Designing a minibinder against a RelE/ParE family toxin

The target was a RelE/ParE family toxin from a type II toxin-antitoxin system of Enterobacterales. Its binding site was largely helical, with hydrophobic side chains lying among charged ones.

Target sequence: MAVYTTKLFDKKLKSEIFSDTYLCEIAHEVMNGRFEGDLGGGVIKKRIALNAGKSAGARTIIFFKLGSNLFFADGWKKNQVRKGVKEIQDDELAVYKDIAGDLLQLTVQQIAQLVKVKELREVKCNDCKD

Starting binder, 68 residues: EEEEEEEIVEELEAYIDKHPGSDVAREARRAIAAFRRARAAGRGSGRRVRRDLHFILLKYFIVEIKAQ

Co-folded model of the target and the binder:
């Protein structure tokens, strides 16, 4: 199993996370069933800490099913969500499920093509723990 | 910074010219229009507009790769 980010995730959050090592830790937690929401279709909501300090946090969307690769697909900072408003609208979730269904079934060769065009980035986890 | 979204729009416009009747082209035209409306209004791209542009381009590449 390998870990990837999308270009969107990197643009929004890469500079604000501690490291790729932290992303590997989050991926491991998700693979062990530790996350805030299973939205169906392999779409998972996970909270993470940001490097900006004490009260900073973000919500991430992760695509994962048992036995598949894991993709950090999207995210937003905690302060970008209005109180009492749904974080993810139904039509937004449908888009996530559509892309998740595709990405989770791709072969290693197909994923490598997406990495080559920079739509995905592999997160190098030296110690990949199942 | 919106420079990356403008690059995505340019790539999507090239793909629309090649495949104007496809489902991806229809979705791309819708997302591009929303992006341009937000930019013309001076509000910048919202979270949904930005997400849609990125994921439509990603979907395009997935469709192309699967067709090989």
């Amino acid at each position: 199993m390998a870990v990837y980010t999308t270009k969107l995730f990197d643009k929004k959050l890469k500079s604000e996370i501690f490291s790729d090592t932290y992303l590997c830790e989050i991926a491991h937690e998700v693979m062990n069933g530790r996350f805030e929401g299973d939205l169906g279709g392999g779409v998972i909501k996970k909270r993470i800490a940001l490097n900006a300090g004490k009260s900073a946090g973000a919500r991430t969307i992760i695509f994962f099913k048992l036995g598949s690769n894991l993709f950090f697909a999207d995210g937003w900072k905690k302060n970008q969500v209005r109180k009492g408003v749904k974080e993810i609208q139904d039509d937004e979730l449908a888009v996530y499920k559509d892309i998740a269904g595709d990405l989770l079934q791709l072969t290693v060769q197909q994923i490598a093509q997406l990495v080559k065009v920079k739509e995905l980035r592999e997160v190098k986890c030296n110690d990949c723990k199942d | 910074e919106e420079e990356e979204e403008e690059e995505i729009v340019e790539e999507l416009e090239a793909y629309i010219d090649k495949h104007p009747g496809s489902d991806v082209a229809r979705e791309a035209r819708r997302a591009i229009a929303a992006f341009r409306r937000a930019r013309a209004a001076g509000r910048g791209s919202g979270r949904r507009v930005r997400r849609d542009l990125h994921f439509i381009l990603l979907k395009y590449f997935i469709v192309e790769i699967k067709a090989q």

The binder met the site mainly through its third helix, touching target residues that included Leu8, Tyr96, Asp102 and Leu114. Every statement about binding here rests on prediction, with structures and outcomes alike computed rather than measured. Each round mutated the best design so far, called the reference, and was judged against it. In each contact described, the residue doing the touching is the binder's and its partners are the target's.

Round 1. K66R changed a third-helix lysine that formed a salt bridge with target Asp102 and lay against Leu106. With this mutation, the binder's predicted hold was essentially unchanged, and the reference stayed. Arg66 kept the bridge and hydrogen-bonded to Gln105, suggesting that either positive side chain suited the spot.

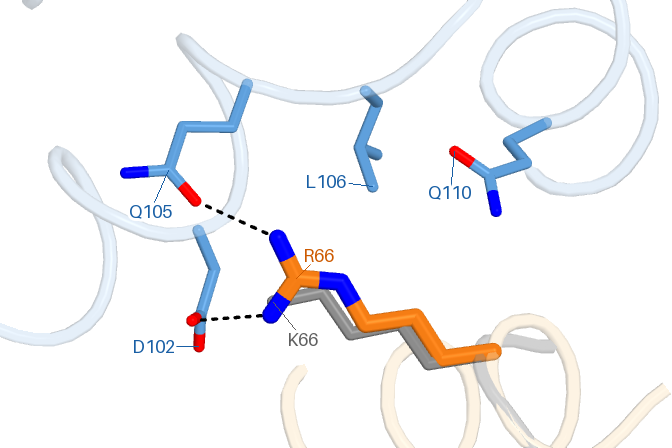
K66R beside target Asp102, Gln105 and Leu106, with the old side chain gray, the new one orange and target residues blue. These views use one predicted model apiece and draw its polar contacts as dashes; only those that persist from model to model count as bonds in the text.

Round 2. F61I replaced a third-helix ring resting on target Val117 and Glu119. This form was predicted to perform on a par with the reference and was not kept. Ile61 touched Leu114 and Glu119, so an aromatic ring appeared unnecessary here.

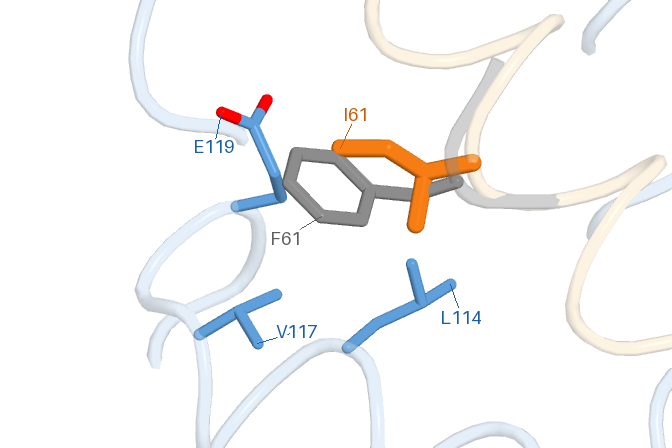
F61I with target Leu114, Val117 and Glu119.

Round 3. E4A shortened a first-helix glutamate that leaned on target Lys7. Expected binding was about the same, and the reference stood. Ala4 touched Lys11 instead, perhaps trading one minor contact for another.

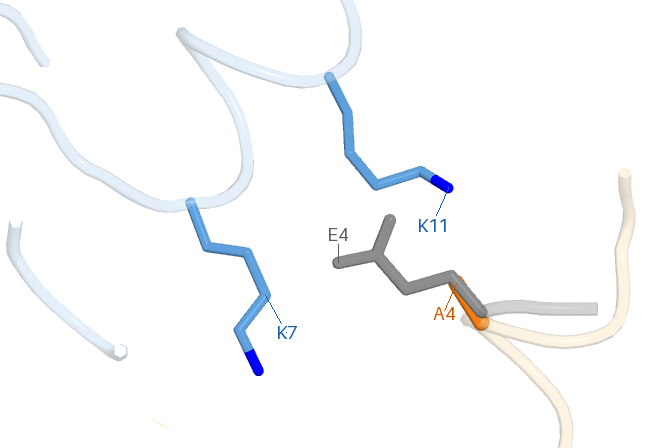
E4A with target Lys7 and Lys11.

Round 4. R47A, F61R and K66I came together in the third helix. Arg47 had touched target Trp76 and hydrogen-bonded to the Glu87 backbone, Phe61 had met Val117 and Glu119, and Lys66 had bridged to Asp102. The modelled hold hardly moved, and none was kept. Ala47 had no stable partner, Arg61 retained Glu119, and Ile66 touched only Leu106. The lost interactions seemed dispensable, although opposing effects could have cancelled.

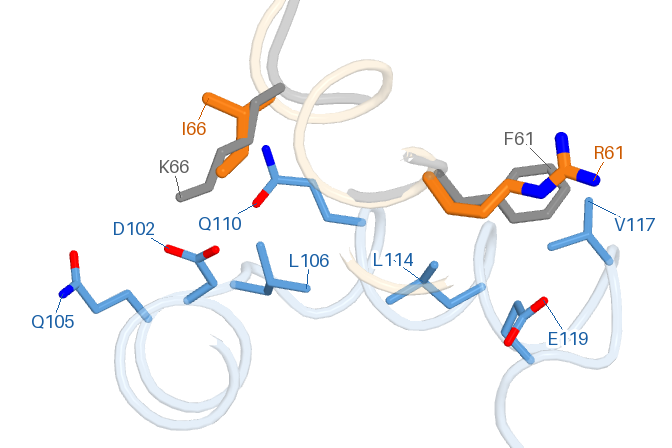
K66I and F61R with target Asp102, Leu106, Val117 and Glu119.

Round 5. I62Q altered a third-helix isoleucine nestled against target Asp102, Leu103 and Leu114. This form was predicted to perform worse than the reference and was dropped. Gln62 hydrogen-bonded to Asp102 but left both leucines. The new polar bond probably could not repay the lost hydrophobic packing.

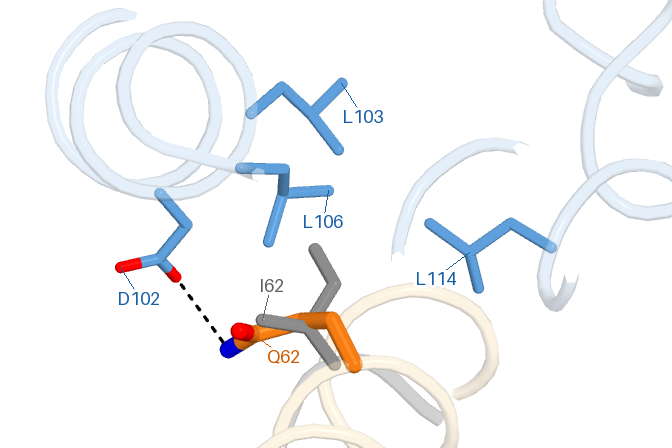
I62Q with target Asp102, Leu103 and Leu114.

Round 6. E1D, I56G and F61H were combined. The terminal Glu1 had grazed target Lys11, Ile56 in the third helix had no lasting contact, and Phe61 lay on Val117 and Glu119. Given these mutations, expected binding improved, and the variant became the reference. His61 kept the same partners, while Asp1 and Gly56 made no stable contact. The contacts did not explain the gain.

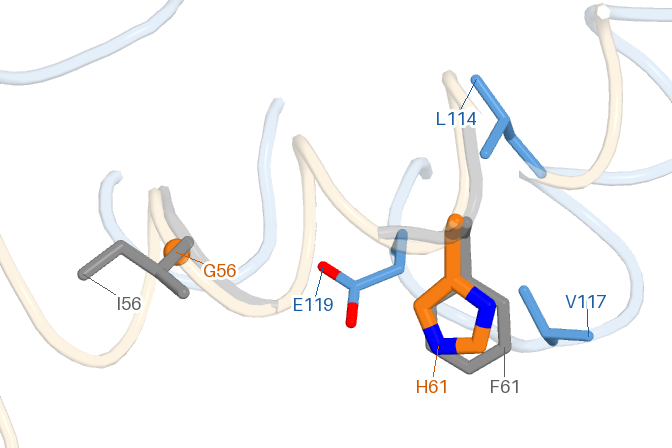
F61H and I56G with target Leu114, Val117 and Glu119.

Round 7. R47M, L58F and K66Q all fell in the third helix. Arg47 now only brushed target Val81, Leu58 sat against Leu114 and Glu119, and Lys66 paired with Asp102. The predicted hold loosened, and the set was discarded. Met47 reached Trp76, Gln66 lost the salt bridge, and Phe58 added Thr6, Ile99, Leu103 and Leu120, while binder Ile62 lost Leu103. The larger ring may have crowded its neighbor, but no mutation was tested alone.

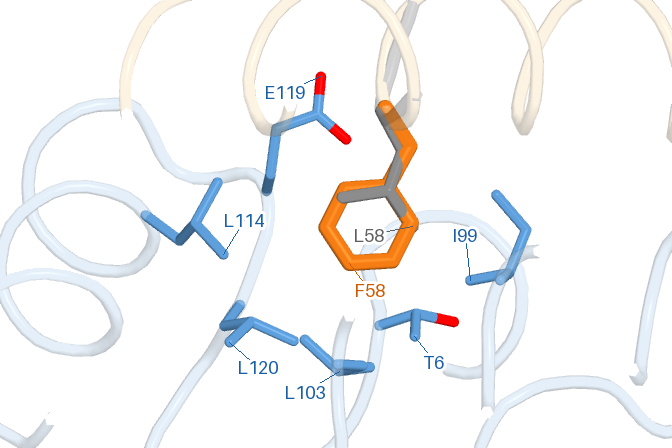
L58F with target Thr6, Ile99, Leu103, Leu114, Glu119 and Leu120.

Round 8. H61W enlarged the ring lying on target Val117 and Glu119. In the prediction, this form roughly matched the reference, which was retained. Trp61 had the same partners, and its extra surface apparently brought little benefit.

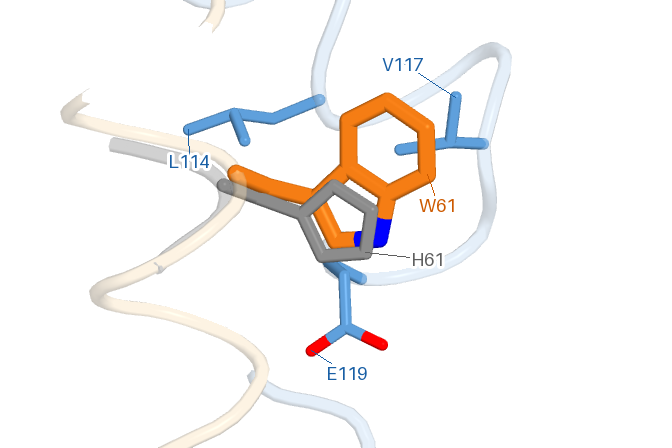
H61W with target Leu114, Val117 and Glu119.

Round 9. E27F changed a second-helix glutamate that had no consistent target partner. Binding was expected to improve, and this became the reference. Phe27 settled on target Val95, while binder Arg48 gained contact with Glu92 and binder Phe55 with Ile99. The ring probably widened the hydrophobic interface by covering a valine that a charged side chain suited poorly.

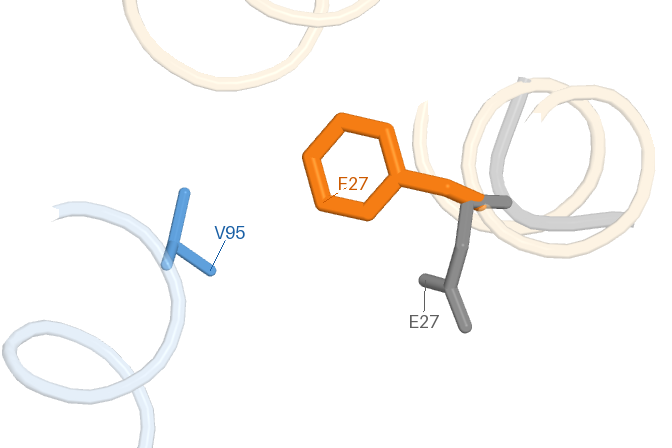
E27F with target Val95.

Round 10. I62W replaced the isoleucine that met target Asp102, Leu103 and Leu114. With it, the computed hold loosened sharply, and the reference stayed. The variant could not be placed reliably on the target, leaving its contacts unknown. Tryptophan was plausibly too bulky for the space that isoleucine filled.

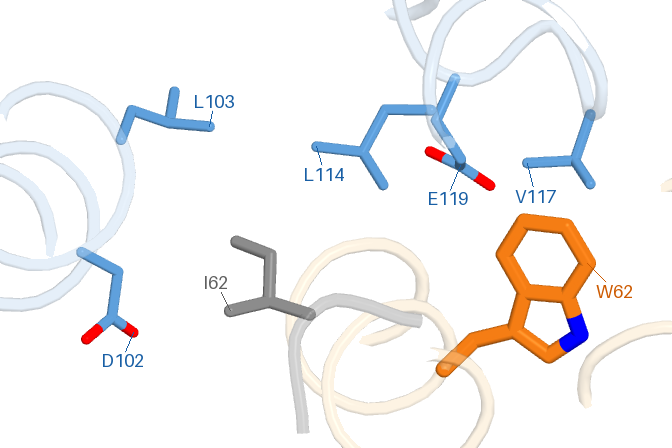
I62W laid onto the reference pose, with target Asp102, Leu103 and Leu114.

Round 11. R51K exchanged a third-helix arginine that lay against target Leu8 and Tyr96 and formed a salt bridge with Glu92. This form was predicted to perform far worse than the reference and was dropped. No trustworthy bound arrangement emerged. Since lysine preserved the charge, the site probably depended on arginine's reach or its flat guanidinium group, which can donate several hydrogen bonds.

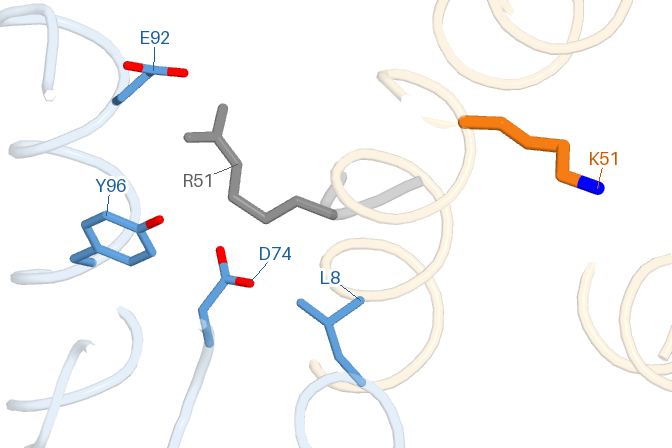
R51K laid onto the reference pose, with target Leu8, Asp74, Glu92 and Tyr96.

Round 12. R50L, H54Y and H61K changed the third helix. Arg50 had touched target Leu8, His54 had met Lys7 and Leu8, and His61 had touched Val117 and hydrogen-bonded to Glu119. Expected binding was essentially unaltered, so none was carried forward. Leu50 only skimmed Leu8, Tyr54 added Lys11, and Lys61 simply rested on Glu119. These positions seemed tolerant, unless gains had masked losses.

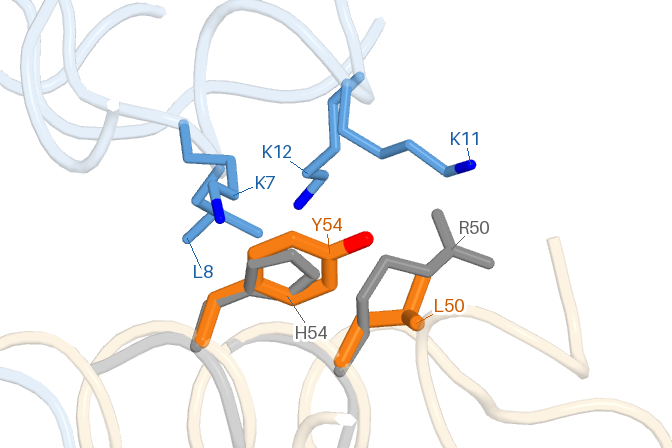
H54Y and R50L with target Lys7, Leu8, Lys11 and Lys12.

Round 13. L58R replaced the leucine seated against target Leu114 and Glu119. The binder's predicted hold became much looser, and the reference stood. Arg58 hydrogen-bonded to Thr6 and formed a salt bridge with Glu119, but lost Leu114, and binder Phe55 lost Ala73. Bringing a charge into partly hydrophobic surroundings likely cost more than the new bonds returned.

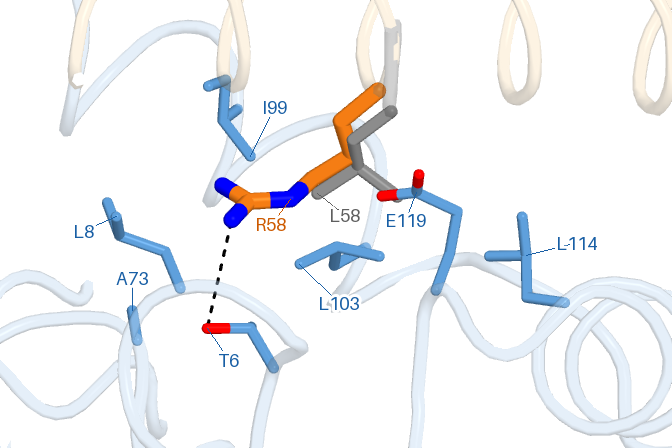
L58R with target Thr6, Ala73, Leu114 and Glu119.

Round 14. R50Q and Y60M were paired in the third helix, where Arg50 touched target Leu8 and Tyr60 had no regular partner. This form was predicted to outperform the reference and replaced it. Gln50 lightly brushed Leu8 and Lys12, Met60 made no stable contact, and target Lys11 was now met by binder His54 instead of Glu4. Removing a positive charge near the target's lysines may have helped, though the two mutations were not separated.

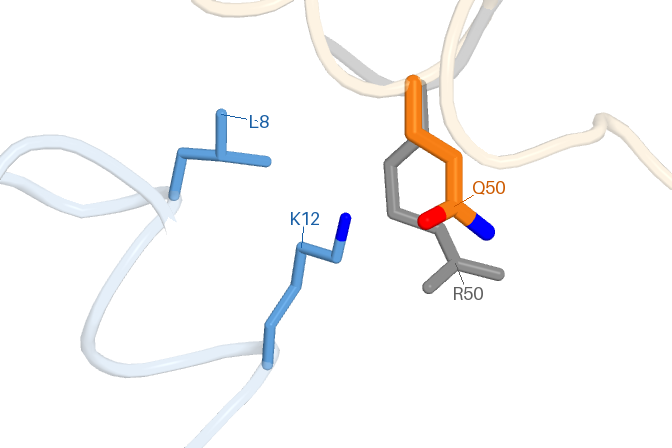
R50Q with target Leu8 and Lys12.

Round 15. L58R, I62M and I65S changed successive turns of the third helix. All three old residues touched target Leu114, with Leu58 also meeting Glu119, Ile62 meeting Asp102 and Leu103, and Ile65 meeting Gln110 and Gln113. Expected binding was greatly diminished, and the set was discarded. Arg58 lay against Thr6, Leu103, Leu114 and Glu119, Met62 traded Leu103 for Leu106, and Ser65 kept only Gln113. L58R had been costly alone and might have sufficed, leaving the other mutations' effects uncertain.

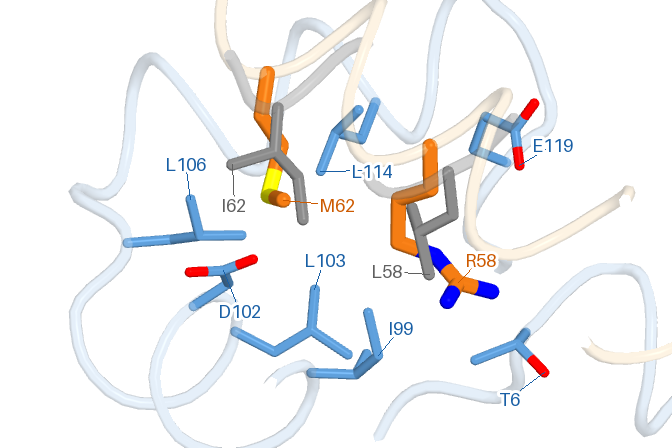
L58R and I62M with target Asp102, Leu103, Leu106, Leu114 and Glu119.

Round 16. Q68G changed the binder's last residue, which hydrogen-bonded to target Gln113. With this mutation, the modelled hold loosened, and the reference stayed. Gly68 had no lasting contact, suggesting that the glutamine had helped secure the end of the chain.

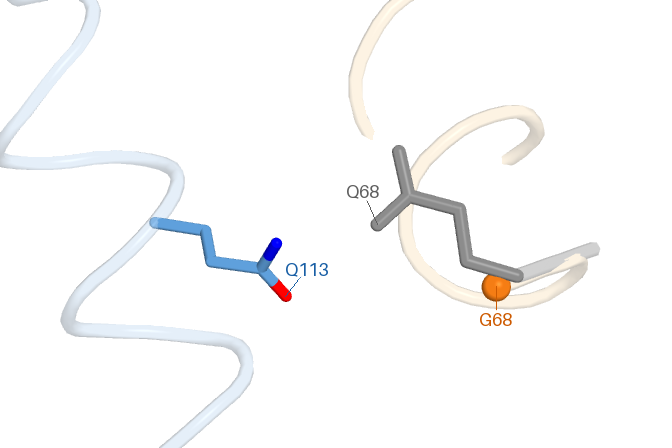
Q68G with target Gln113.

Round 17. R48Y and K59T replaced two basic residues in the third helix. Arg48 had bridged to target Asp91 and touched Glu92, while Lys59 had bridged to Asp98 and Asp102 and touched Ile99. This form fell below the reference in predicted binding and was dropped. Tyr48 kept only Glu92, and Thr59 scarcely reached Ile99. Lost charge pairing along this acidic stretch was the likely cause, with each mutation's share unknown.

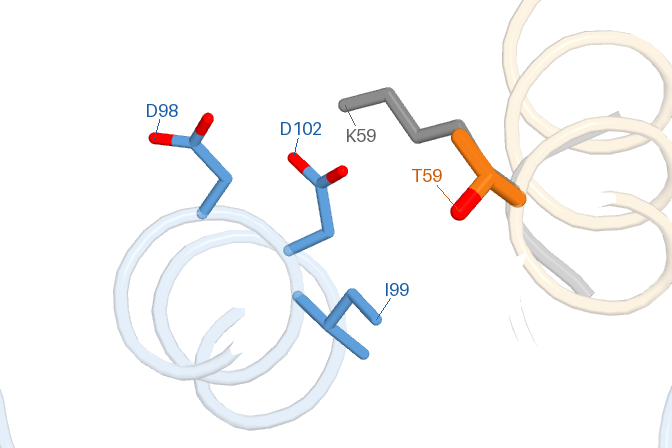
K59T with target Asp98, Ile99 and Asp102.

Round 18. A14E, H61R and V63A came together. Ala14 in the first helix and Val63 in the third had no stable target contacts, while His61 engaged Val117 and Glu119. Binding was expected to stay about level, and the reference remained. Glu14 and Ala63 found no partners, and Arg61 touched only Glu119 without the hydrogen bond, again suggesting latitude at position 61.

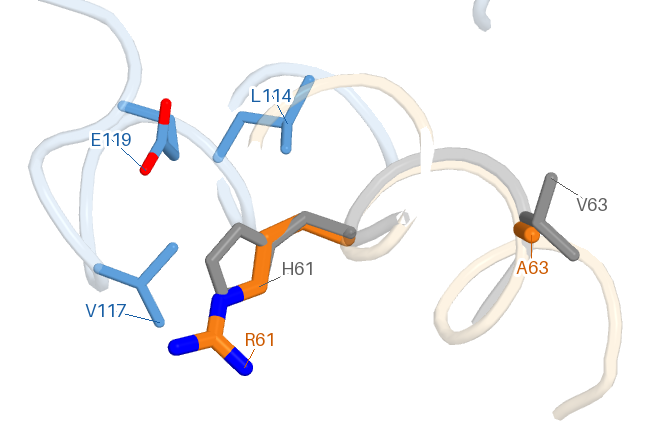
H61R and V63A with target Leu114, Val117 and Glu119.

Round 19. G44A, H54Y and H61F were combined. Gly44 sat in a loop without a regular target partner, His54 touched target Lys7, Leu8 and Lys11, and His61 engaged Val117 and Glu119. The predicted hold loosened greatly, and the set was discarded. There was no dependable bound structure to explain why. Tyr54 and Phe61 had each been tolerated in earlier binders, so the loop may have needed glycine's backbone freedom, but the combination could also have been responsible.

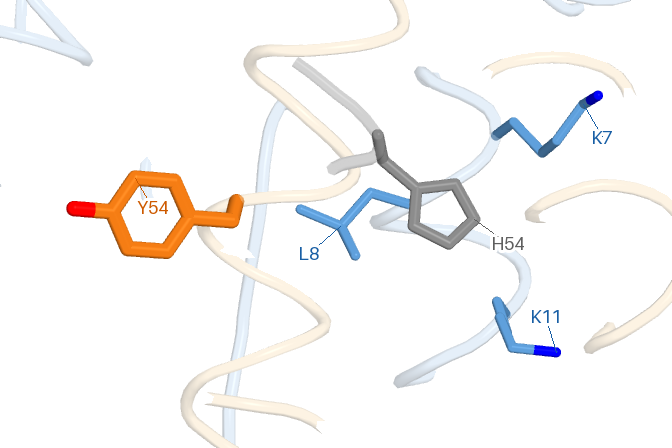
H54Y laid onto the reference pose, with target Lys7, Leu8 and Lys11.

The best design overall came from round 14 and carried E1D, E27F, R50Q, I56G, Y60M and F61H. It was predicted to bind far better than the starting design, with a confidently modelled interface.

Final sequence: DEEEEEEIVEELEAYIDKHPGSDVARFARRAIAAFRRARAAGRGSGRRVQRDLHFGLLKMHIVEIKAQ

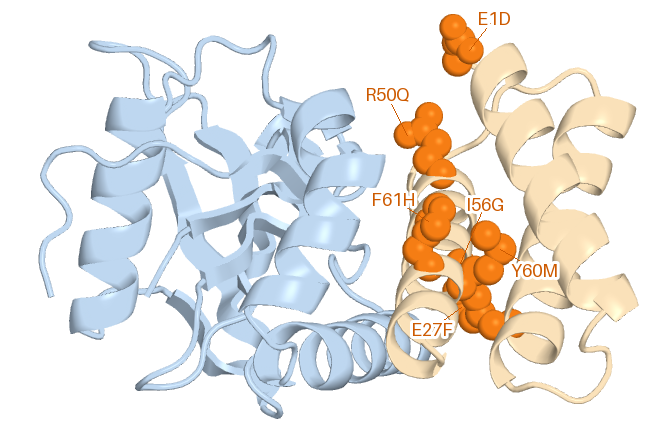
The whole final complex, with the target pale blue, the binder pale orange and side chains that differ from the start as orange spheres.

The predictions favored a helix presenting closely fitted hydrophobic side chains alongside positive ones. Binder positions 58 and 62 did best with the medium-sized aliphatic residues leucine and isoleucine, facing the target patch around Leu103 and Leu114. Binder Phe55 and Ile65 extended the packing, though neither was tested alone, and a phenylalanine at binder position 27 usefully covered target Val95.

Among the binder's polar residues, the predictions strongly preferred arginine to lysine at position 51, where it finally bridged to target Asp74 and Glu92 and hydrogen-bonded to Tyr96. They also favored keeping the basic pair Arg48 and Lys59 opposite target Asp91, Asp98 and Asp102, and Gln68 within reach of target Gln113. Binder positions 61 and 66 accepted varied side chains, and a neutral residue at 50 may have helped. The changes to avoid were arginine at 58, glutamine or tryptophan at 62, glycine at 68 and, more tentatively, loss of the loop glycine at 44. New polar bonds did not make up for disturbed hydrophobic packing in predicted binding to this target.